# Fitting a nanobody to a helix-turn-helix regulator

A surface rich in charged and polar side chains is awkward to bind. Those groups are comfortable in water, and a binder that covers them must replace the hydrogen bonds it takes away. That is the problem posed by this target, a helix-turn-helix transcriptional regulator from Mediterraneibacter, whose site spans helices and a connecting loop. The structures and binding effects described here are plausible, but all are computed and none is measured.

Target sequence: MLEYKSTEQFLHDYRKYLNEKGITNAHVARKMNISPQQLQNIFKKKQLNIIDLKKLCNAIDLEFIIDIKARE

Starting nanobody: QVQLVESGGGLVQAGGSLRLSCAASGYTSSIDNMGWFRQAPGKEREGVAAMYWDDGYPLYADSVKGRFTISRDKGKNTVYLQMDSLKPEDTATYYCAAITDEPDYRGKRHWGQGTQVTVSS

Backbone model:
Amino acid sequence: MLEYKSTEQFLHDYRKYLNEKGITNAHVARKMNISPQQLQNIFKKKQLNIIDLKKLCNAIDLEFIIDIKARE
Amino acid sequence: QVQLVESGGGLVQAGGSLRLSCAASGYTSSIDNMGWFRQAPGKEREGVAAMYWDDGYPLYADSVKGRFTISRDKGKNTVYLQMDSLKPEDTATYYCAAITDEPDYRGKRHWGQGTQVTVSS
Repeated sequence: MLEYKSTEQFLHDYRKYLNEKGITNAHVARKMNISPQQLQNIFKKKQLNIIDLKKLCNAIDLEFIIDIKARE
Repeated sequence: QVQLVESGGGLVQAGGSLRLSCAASGYTSSIDNMGWFRQAPGKEREGVAAMYWDDGYPLYADSVKGRFTISRDKGKNTVYLQMDSLKPEDTATYYCAAITDEPDYRGKRHWGQGTQVTVSS
């Protein structure tokens, strides 16, 4: 399960997940309909919007879920 | 076909260092990443470190962060693992691994023959 705590940590964990599953950067770029360079630019971002997060997850068949809970 | 040739294993005392090398050849597809796995007797094979080939982005297992450093020479298609502050629990067979892009949108993982690292107390 991938958890978002920060953009840097999420992108690190995402790339680690790709490595563990044997999924290539080329595969992700093709699924997102972007160039390999555009994907590398995403990996260098300091912030990701929700659209980028959804596209990254969809590219590898992960369900993207946002859960908002009341404070105690 | 794809060949991965490891070198640099051996016997070392705790606290010592070793440097592993792995050269890739014989591939027709581009390399996505290269790295290292290890397997101790009676344990599952586990990832140690990997490096994405295009931008050199490193990945490490938590157990080796700060002690091991992965690096590459892109021109030689070679990945290195500098292992410092070695502990007896680092004793294992270390396998080079590479993932190449394939036409079917899936990566293909290739393995080396393995090199033994033994850390004595």

Residues are numbered sequentially along each chain, with no antibody numbering scheme. The nanobody approaches with its three variable loops, CDR1, CDR2 and CDR3. Each mutant is built on and compared with the baseline, the best design so far, and every mutation is in the nanobody.

## 1. D55Q

D55 in CDR2 forms a salt bridge with the target's R15. Glutamine keeps a polar tip but is longer and uncharged.

Predicted affinity falls sharply, and the mutant has no reliable modelled position on the target. As this is the only mutation, the likely lesson is that R15 favors a negative partner here. D55 stays.

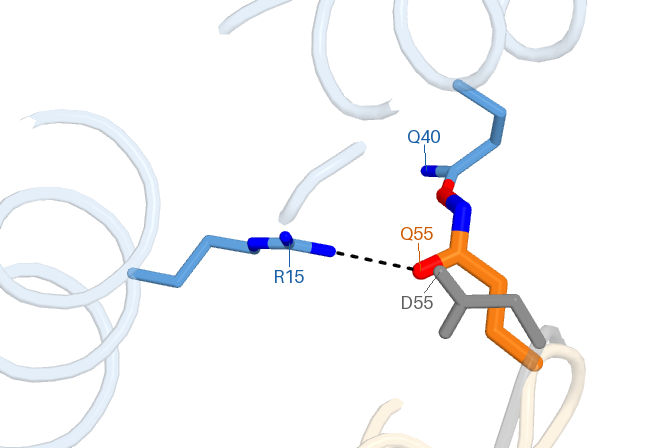
D55Q beside the target's R15 and Q40, with the old side chain in gray, the new one in orange and target residues in blue. Dashes in these pictures mark polar contacts in a single prediction; the text follows the consensus of the predictions, so the two can differ.

## 2. Y57D + R109Q

Y57 in CDR2 hydrogen-bonds to the target's H12 and lies against H12 and R15. R109 in CDR3 hydrogen-bonds to the backbone of the target's N19.

The mutant scores below the baseline and is set aside. D57 forms a salt bridge with R15, but D55 loses its own, so one ion pair merely replaces another. Q109 rests against the target's G22 without the N19 bond, and the nanobody's Y52 also loses its bond to that backbone. Either mutation could be responsible.

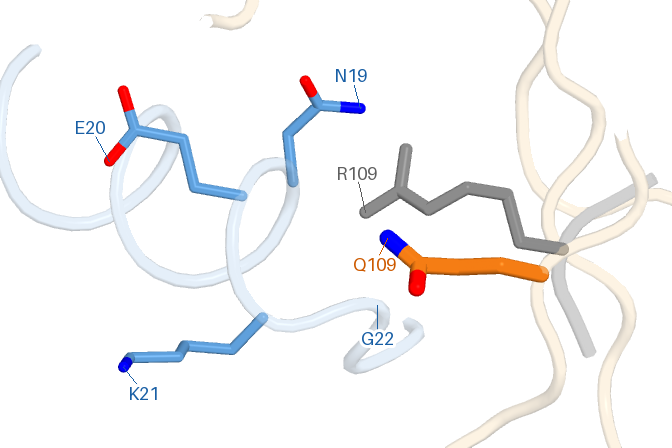
R109Q with the target's N19, E20, K21 and G22.

## 3. P58S

P58 in CDR2 only grazes the target's H12. Serine replaces its rigid ring with a small polar group.

Predicted affinity falls, so proline is kept. S58 grazes H12 just as lightly, and the contacts do not explain the loss. A change in the loop's preferred shape is one possibility.

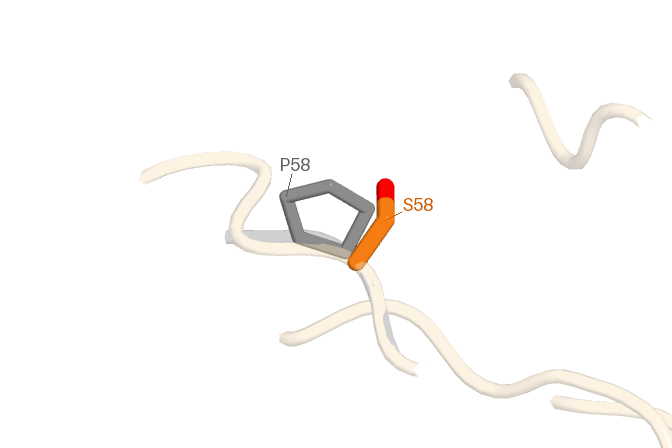
P58S, with no target residue close enough to be drawn.

## 4. N33K + Y52A + D55K + L59A

N33 in CDR1 hydrogen-bonds to the target's N19. In CDR2, Y52 bonds to the backbone of the target's R15 and N19 and lies against R15 and N25. D55 pairs with R15, and L59 covers the target's K16 and N19.

This combination scores below the baseline and is dropped. K33 bonds to N19, N25 and the backbone of the target's I23, but A52 hardly reaches N25. K55 lies against the target's Q40, and A59 touches R15 and K16. The new bonds apparently cannot make up for the lost ring and salt bridge, though no mutation can be blamed individually.

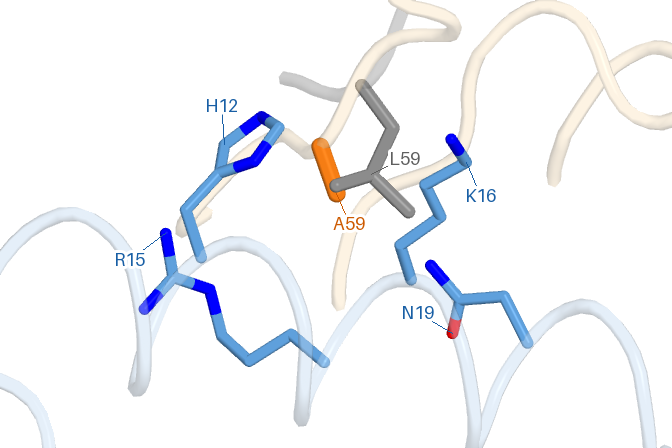
L59A with the target's H12, R15, K16 and N19.

## 5. D101K + G107T

In CDR3, D101 touches and hydrogen-bonds to the target's T24, while G107 brushes the target's G22 and T24.

Predicted affinity falls steeply, no dependable complex emerges, and the baseline stands. Lysine puts a positive charge near the helix carrying the target's R30, and threonine adds bulk where glycine lets the chains approach closely. Either could plausibly disturb the fit.

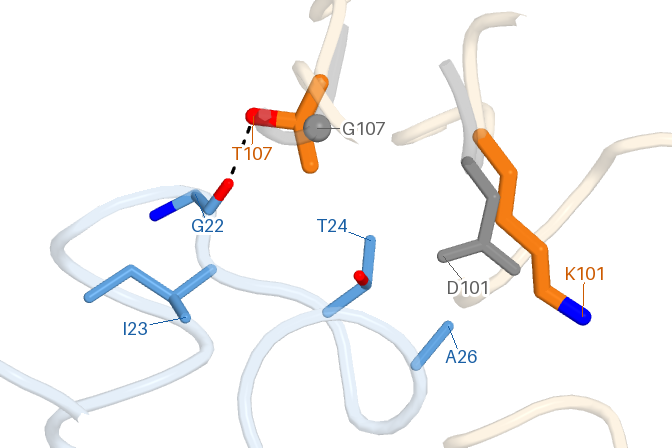
G107T and D101K with the target's G22, I23, T24 and A26.

## 6. Y105F

Y105 in CDR3 lies against the target's H27 and R30, and its backbone hydrogen-bonds to H27. Phenylalanine removes only the hydroxyl.

The mutant scores about level with the baseline, which keeps Y105. F105 makes the same contacts, although the nanobody's Y52 loses its bond to the target's N19 backbone. The hydroxyl seems dispensable, as expected when the ring and main chain do the touching.

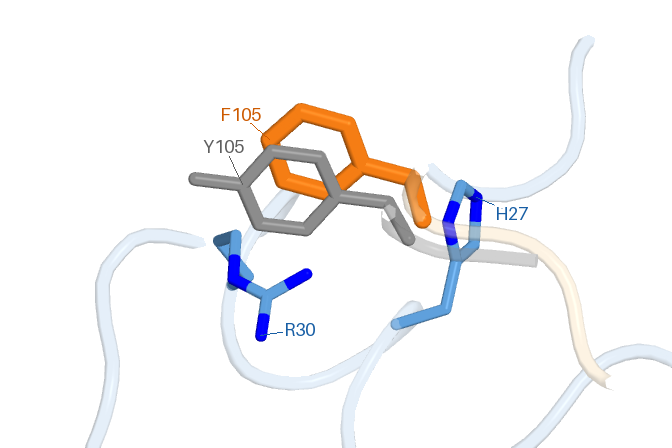
Y105F with the target's H27 and R30.

## 7. Y57G + I99V + D101E + R109Q

Y57 covers the target's H12 and R15. In CDR3, I99 rests on the target's G22, D101 bonds to its T24, and R109 bonds to its N19 backbone.

Predicted affinity falls, and none of these mutations is retained. G57 bonds to R15 through its backbone but leaves H12. V99 and Q109 touch G22, and E101 touches the target's A26 in place of T24. The nanobody's Y52 also loses its hold on R15 and the N19 backbone, suggesting that the damage spreads beyond the mutated positions.

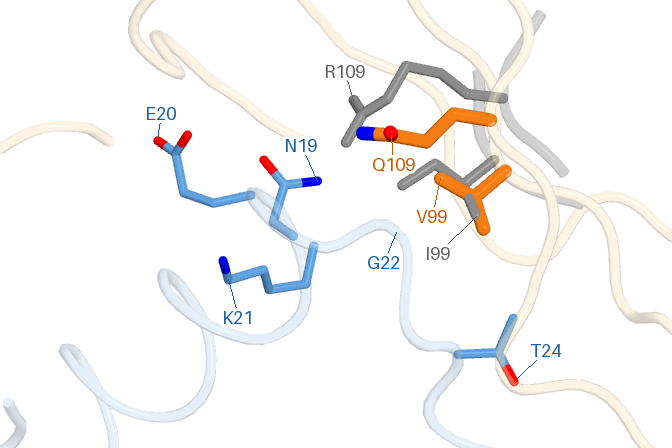
R109Q and I99V with the target's N19, E20, K21, G22 and T24.

## 8. Y52L + Y57H

Both tyrosines lie against the target's R15. Y52 also bonds to the target's R15 and N19 backbone, and Y57 to its H12.

The mutant scores far below the baseline, with no trustworthy binding arrangement, so both tyrosines remain. Leucine has neither ring nor hydroxyl, and histidine has a shorter reach. The pair probably strips R15 of broad, flat surfaces that suit an arginine.

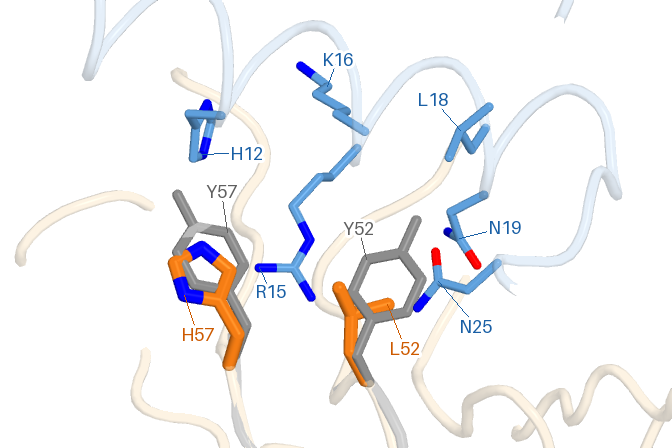
Y52L and Y57H with the target's H12, R15, K16, L18, N19 and N25.

## 9. N33S + P58T + L59I + D104P

N33 bonds to the target's N19, P58 grazes its H12, and L59 covers its K16 and N19. D104 in CDR3 has no lasting contact with the target.

Predicted affinity rises, and this mutant becomes the baseline. S33 keeps the N19 bond, T58 still grazes H12, I59 touches only K16, and P104 stays clear. The visible gain is at the nanobody's unchanged D54, which now forms a salt bridge with the target's R15 and hydrogen bonds with its N25 and Q40. The mutations may reposition the loops, but none can take the credit alone.

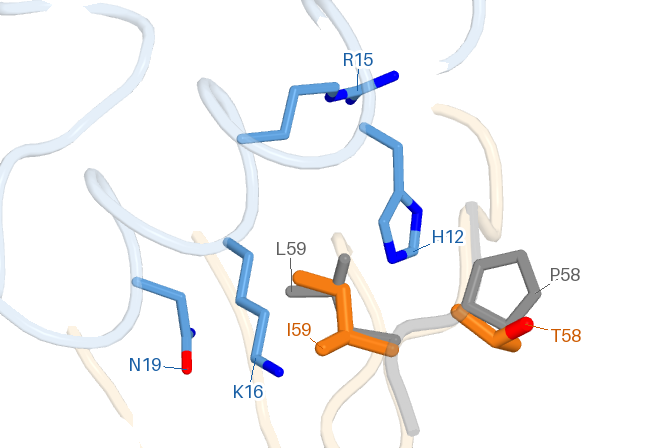
L59I and P58T with the target's H12, R15, K16 and N19.

## 10. Y57R + R109H

Y57 still meets the target's H12 and R15. In the new baseline, R109 bonds to the backbone of the target's N19 and E20.

Predicted affinity falls a long way, the modelled placement becomes unreliable, and the mutant is discarded. Arginine at 57 would bring a positive charge beside R15, while histidine at 109 may be too short to reach the target's backbone.

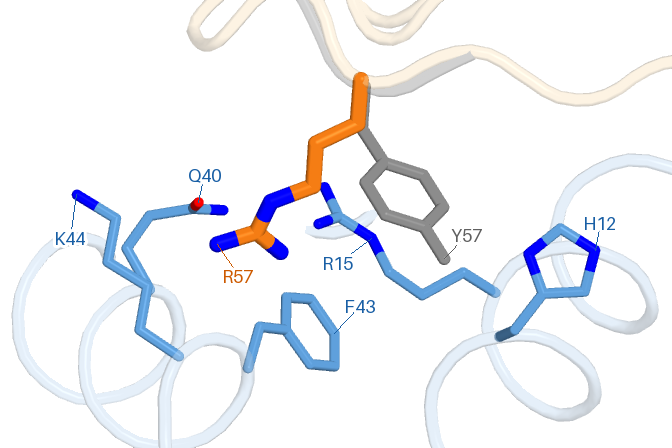
Y57R laid onto the earlier design's pose, with the target's H12, R15, Q40, F43 and K44.

## 11. Y57L

Here the tyrosine that bonds to the target's H12 and covers H12 and R15 is changed on its own.

The mutant scores below the baseline, so Y57 stays. L57 still touches R15 but loses H12, and a new contact between the nanobody's R106 and the target's R30 does not compensate. Nonpolar bulk alone seems insufficient. Tyrosine's ring and hydroxyl probably let it serve both neighbors, which fits the losses in every mutant so far that replaces it.

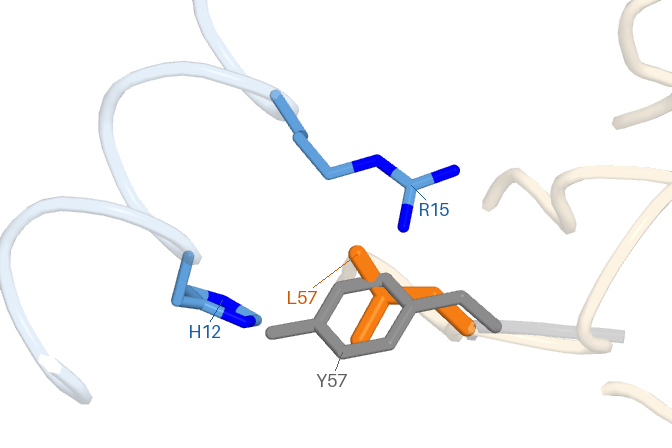
Y57L with the target's H12 and R15.

## 12. I59L

I59 touches the target's K16. This mutation restores the starting leucine.

Predicted affinity rises, making this the new baseline, with S33, T58 and P104 retained. L59 reaches the target's N19 as well as K16. Leucine branches farther from the backbone than isoleucine, which likely helps it span both. The gain in mutant 9 thus appears to have come despite L59I: a favorable combination can hide a costly mutation.

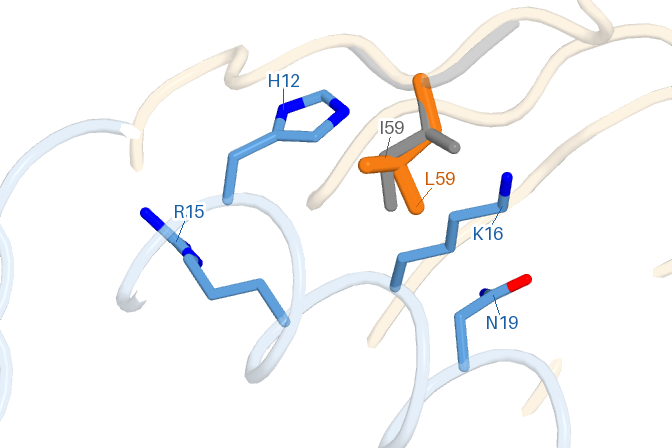
I59L with the target's H12, R15, K16 and N19.

## 13. D101N + R109I

D101 now bonds to the target's T24, touches T24 and A26, and forms a salt bridge with its R30. R109 bonds to the target's N19 backbone.

This pair scores far below the baseline, yields no convincing complex and is rejected. Asparagine gives up the charge that pairs with R30, and isoleucine's side chain cannot hydrogen-bond. Both losses are plausible causes, and this mutant cannot separate them.

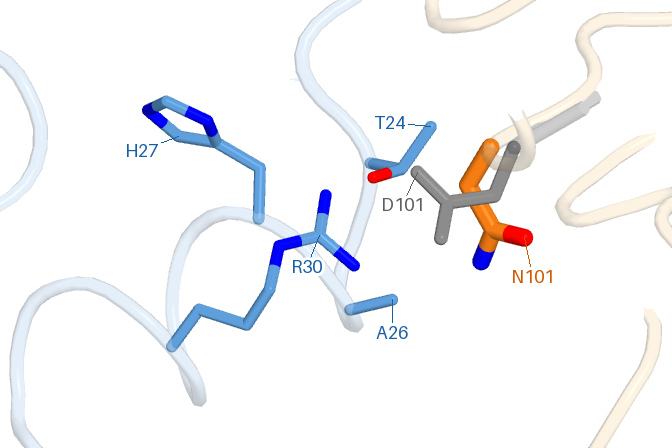
D101N laid onto the earlier design's pose, with the target's T24, A26, H27 and R30.

## 14. Y57E + D101E + R106A + R109D

Y57 meets the target's H12 and R15, D101 its T24, A26 and R30, and R109 its N19 backbone. R106 in CDR3 sits close to the like-charged R30.

Predicted affinity falls heavily, with no credible placement, and the baseline is unchanged. Adding acids and removing a repulsion might seem to suit this arginine-bearing site. However, the mutant loses the Y57 ring and puts an acid, which cannot normally donate a hydrogen bond, at 109. Local fit probably matters more than overall charge.

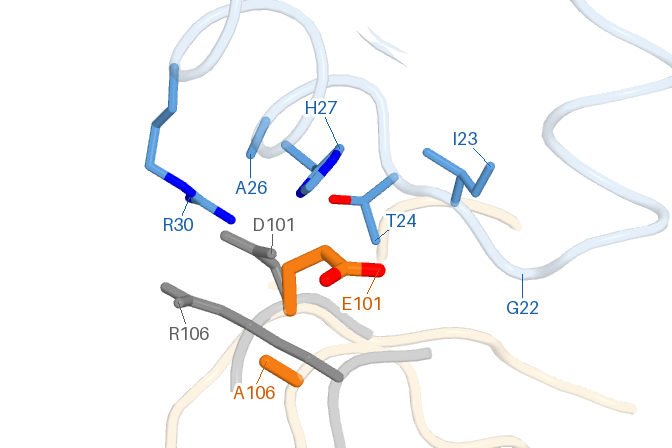
D101E and R106A laid onto the earlier design's pose, with the target's G22, I23, T24, A26, H27 and R30.

## 15. D101Y

D101, with its bond to the target's T24 and salt bridge to R30, is exchanged for a neutral aromatic residue.

Predicted affinity holds about steady, and D101 is kept. Y101 lies against the target's T24, A26 and H27, while the nanobody's R106 gains contact with the target's I23 and backbone hydrogen bonds to T24. These appear to offset the lost polar contacts. A charge at 101 is therefore not essential, which points some suspicion at R109I in mutant 13.

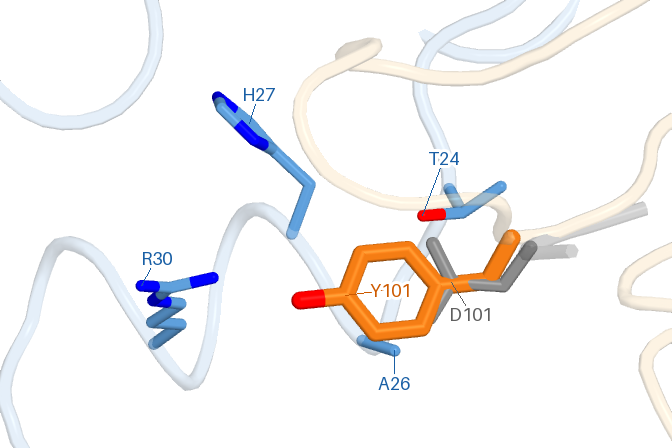
D101Y with the target's T24, A26, H27 and R30.

## 16. S29F + I99L

S29 in CDR1 has no persistent target contact. I99 rests against the target's N19 and G22.

The mutant scores above the baseline and replaces it. F29 stays off the target, while L99 touches G22 and T24. The nanobody's R106 gains contact with the target's I23 and a backbone-to-backbone bond with T24. The backbone of framework residue Y60 bonds to the target's K16, though Y52 loses its bond to the N19 backbone. Leucine may seat CDR3 more snugly, but an indirect effect of F29 cannot be excluded.

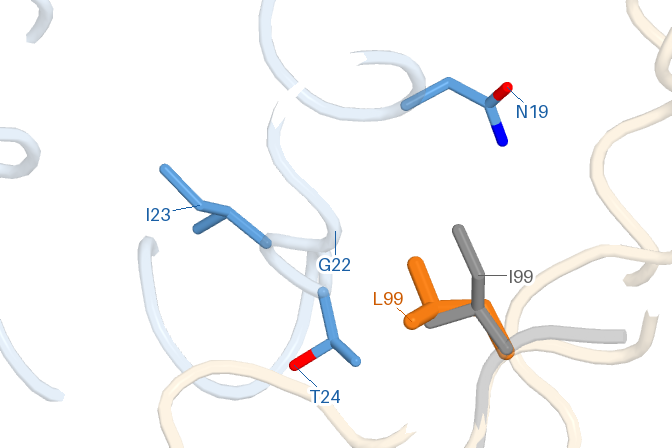
I99L with the target's N19, G22, I23 and T24.

## What the predictions favor

The best design is mutant 16, which carries S29F + N33S + P58T + I99L + D104P relative to the start. Its predicted affinity is far higher, and its interface is modelled with confidence.

Final nanobody: QVQLVESGGGLVQAGGSLRLSCAASGYTFSIDSMGWFRQAPGKEREGVAAMYWDDGYTLYADSVKGRFTISRDKGKNTVYLQMDSLKPEDTATYYCAALTDEPPYRGKRHWGQGTQVTVSS

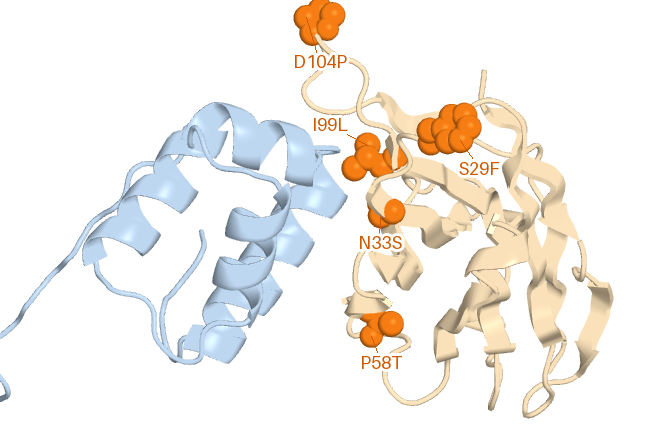
The whole final complex, with the target in pale blue, the nanobody in pale orange and the side chains that differ from the start as orange spheres.

Around the target's R15, the predictions favor an acid at nanobody position 55 and tyrosines at 52 and 57, with Y57 also reaching the target's H12. Leucine suits position 59, across the target's K16 and N19. N19 takes hydrogen bonds from the nanobody's S33 and, at its backbone, from R109, while the nanobody's D32 and D54 bond to the target's N25.

Along the target's loop from G22 to T24, the favored design lays CDR3 close, with L99 providing nonpolar contact and R106 and G107 pairing backbone to backbone. Position 101 accepts aspartate or tyrosine, and the hydroxyl at 105 appears optional.

The single mutations argue against neutralizing D55, replacing Y57 with leucine, or using isoleucine at 59. More tentatively, since the evidence comes from combinations, the predictions discourage positive charges beside the target's R15, loss of the Y52 ring, bulk at 107 and replacement of R109.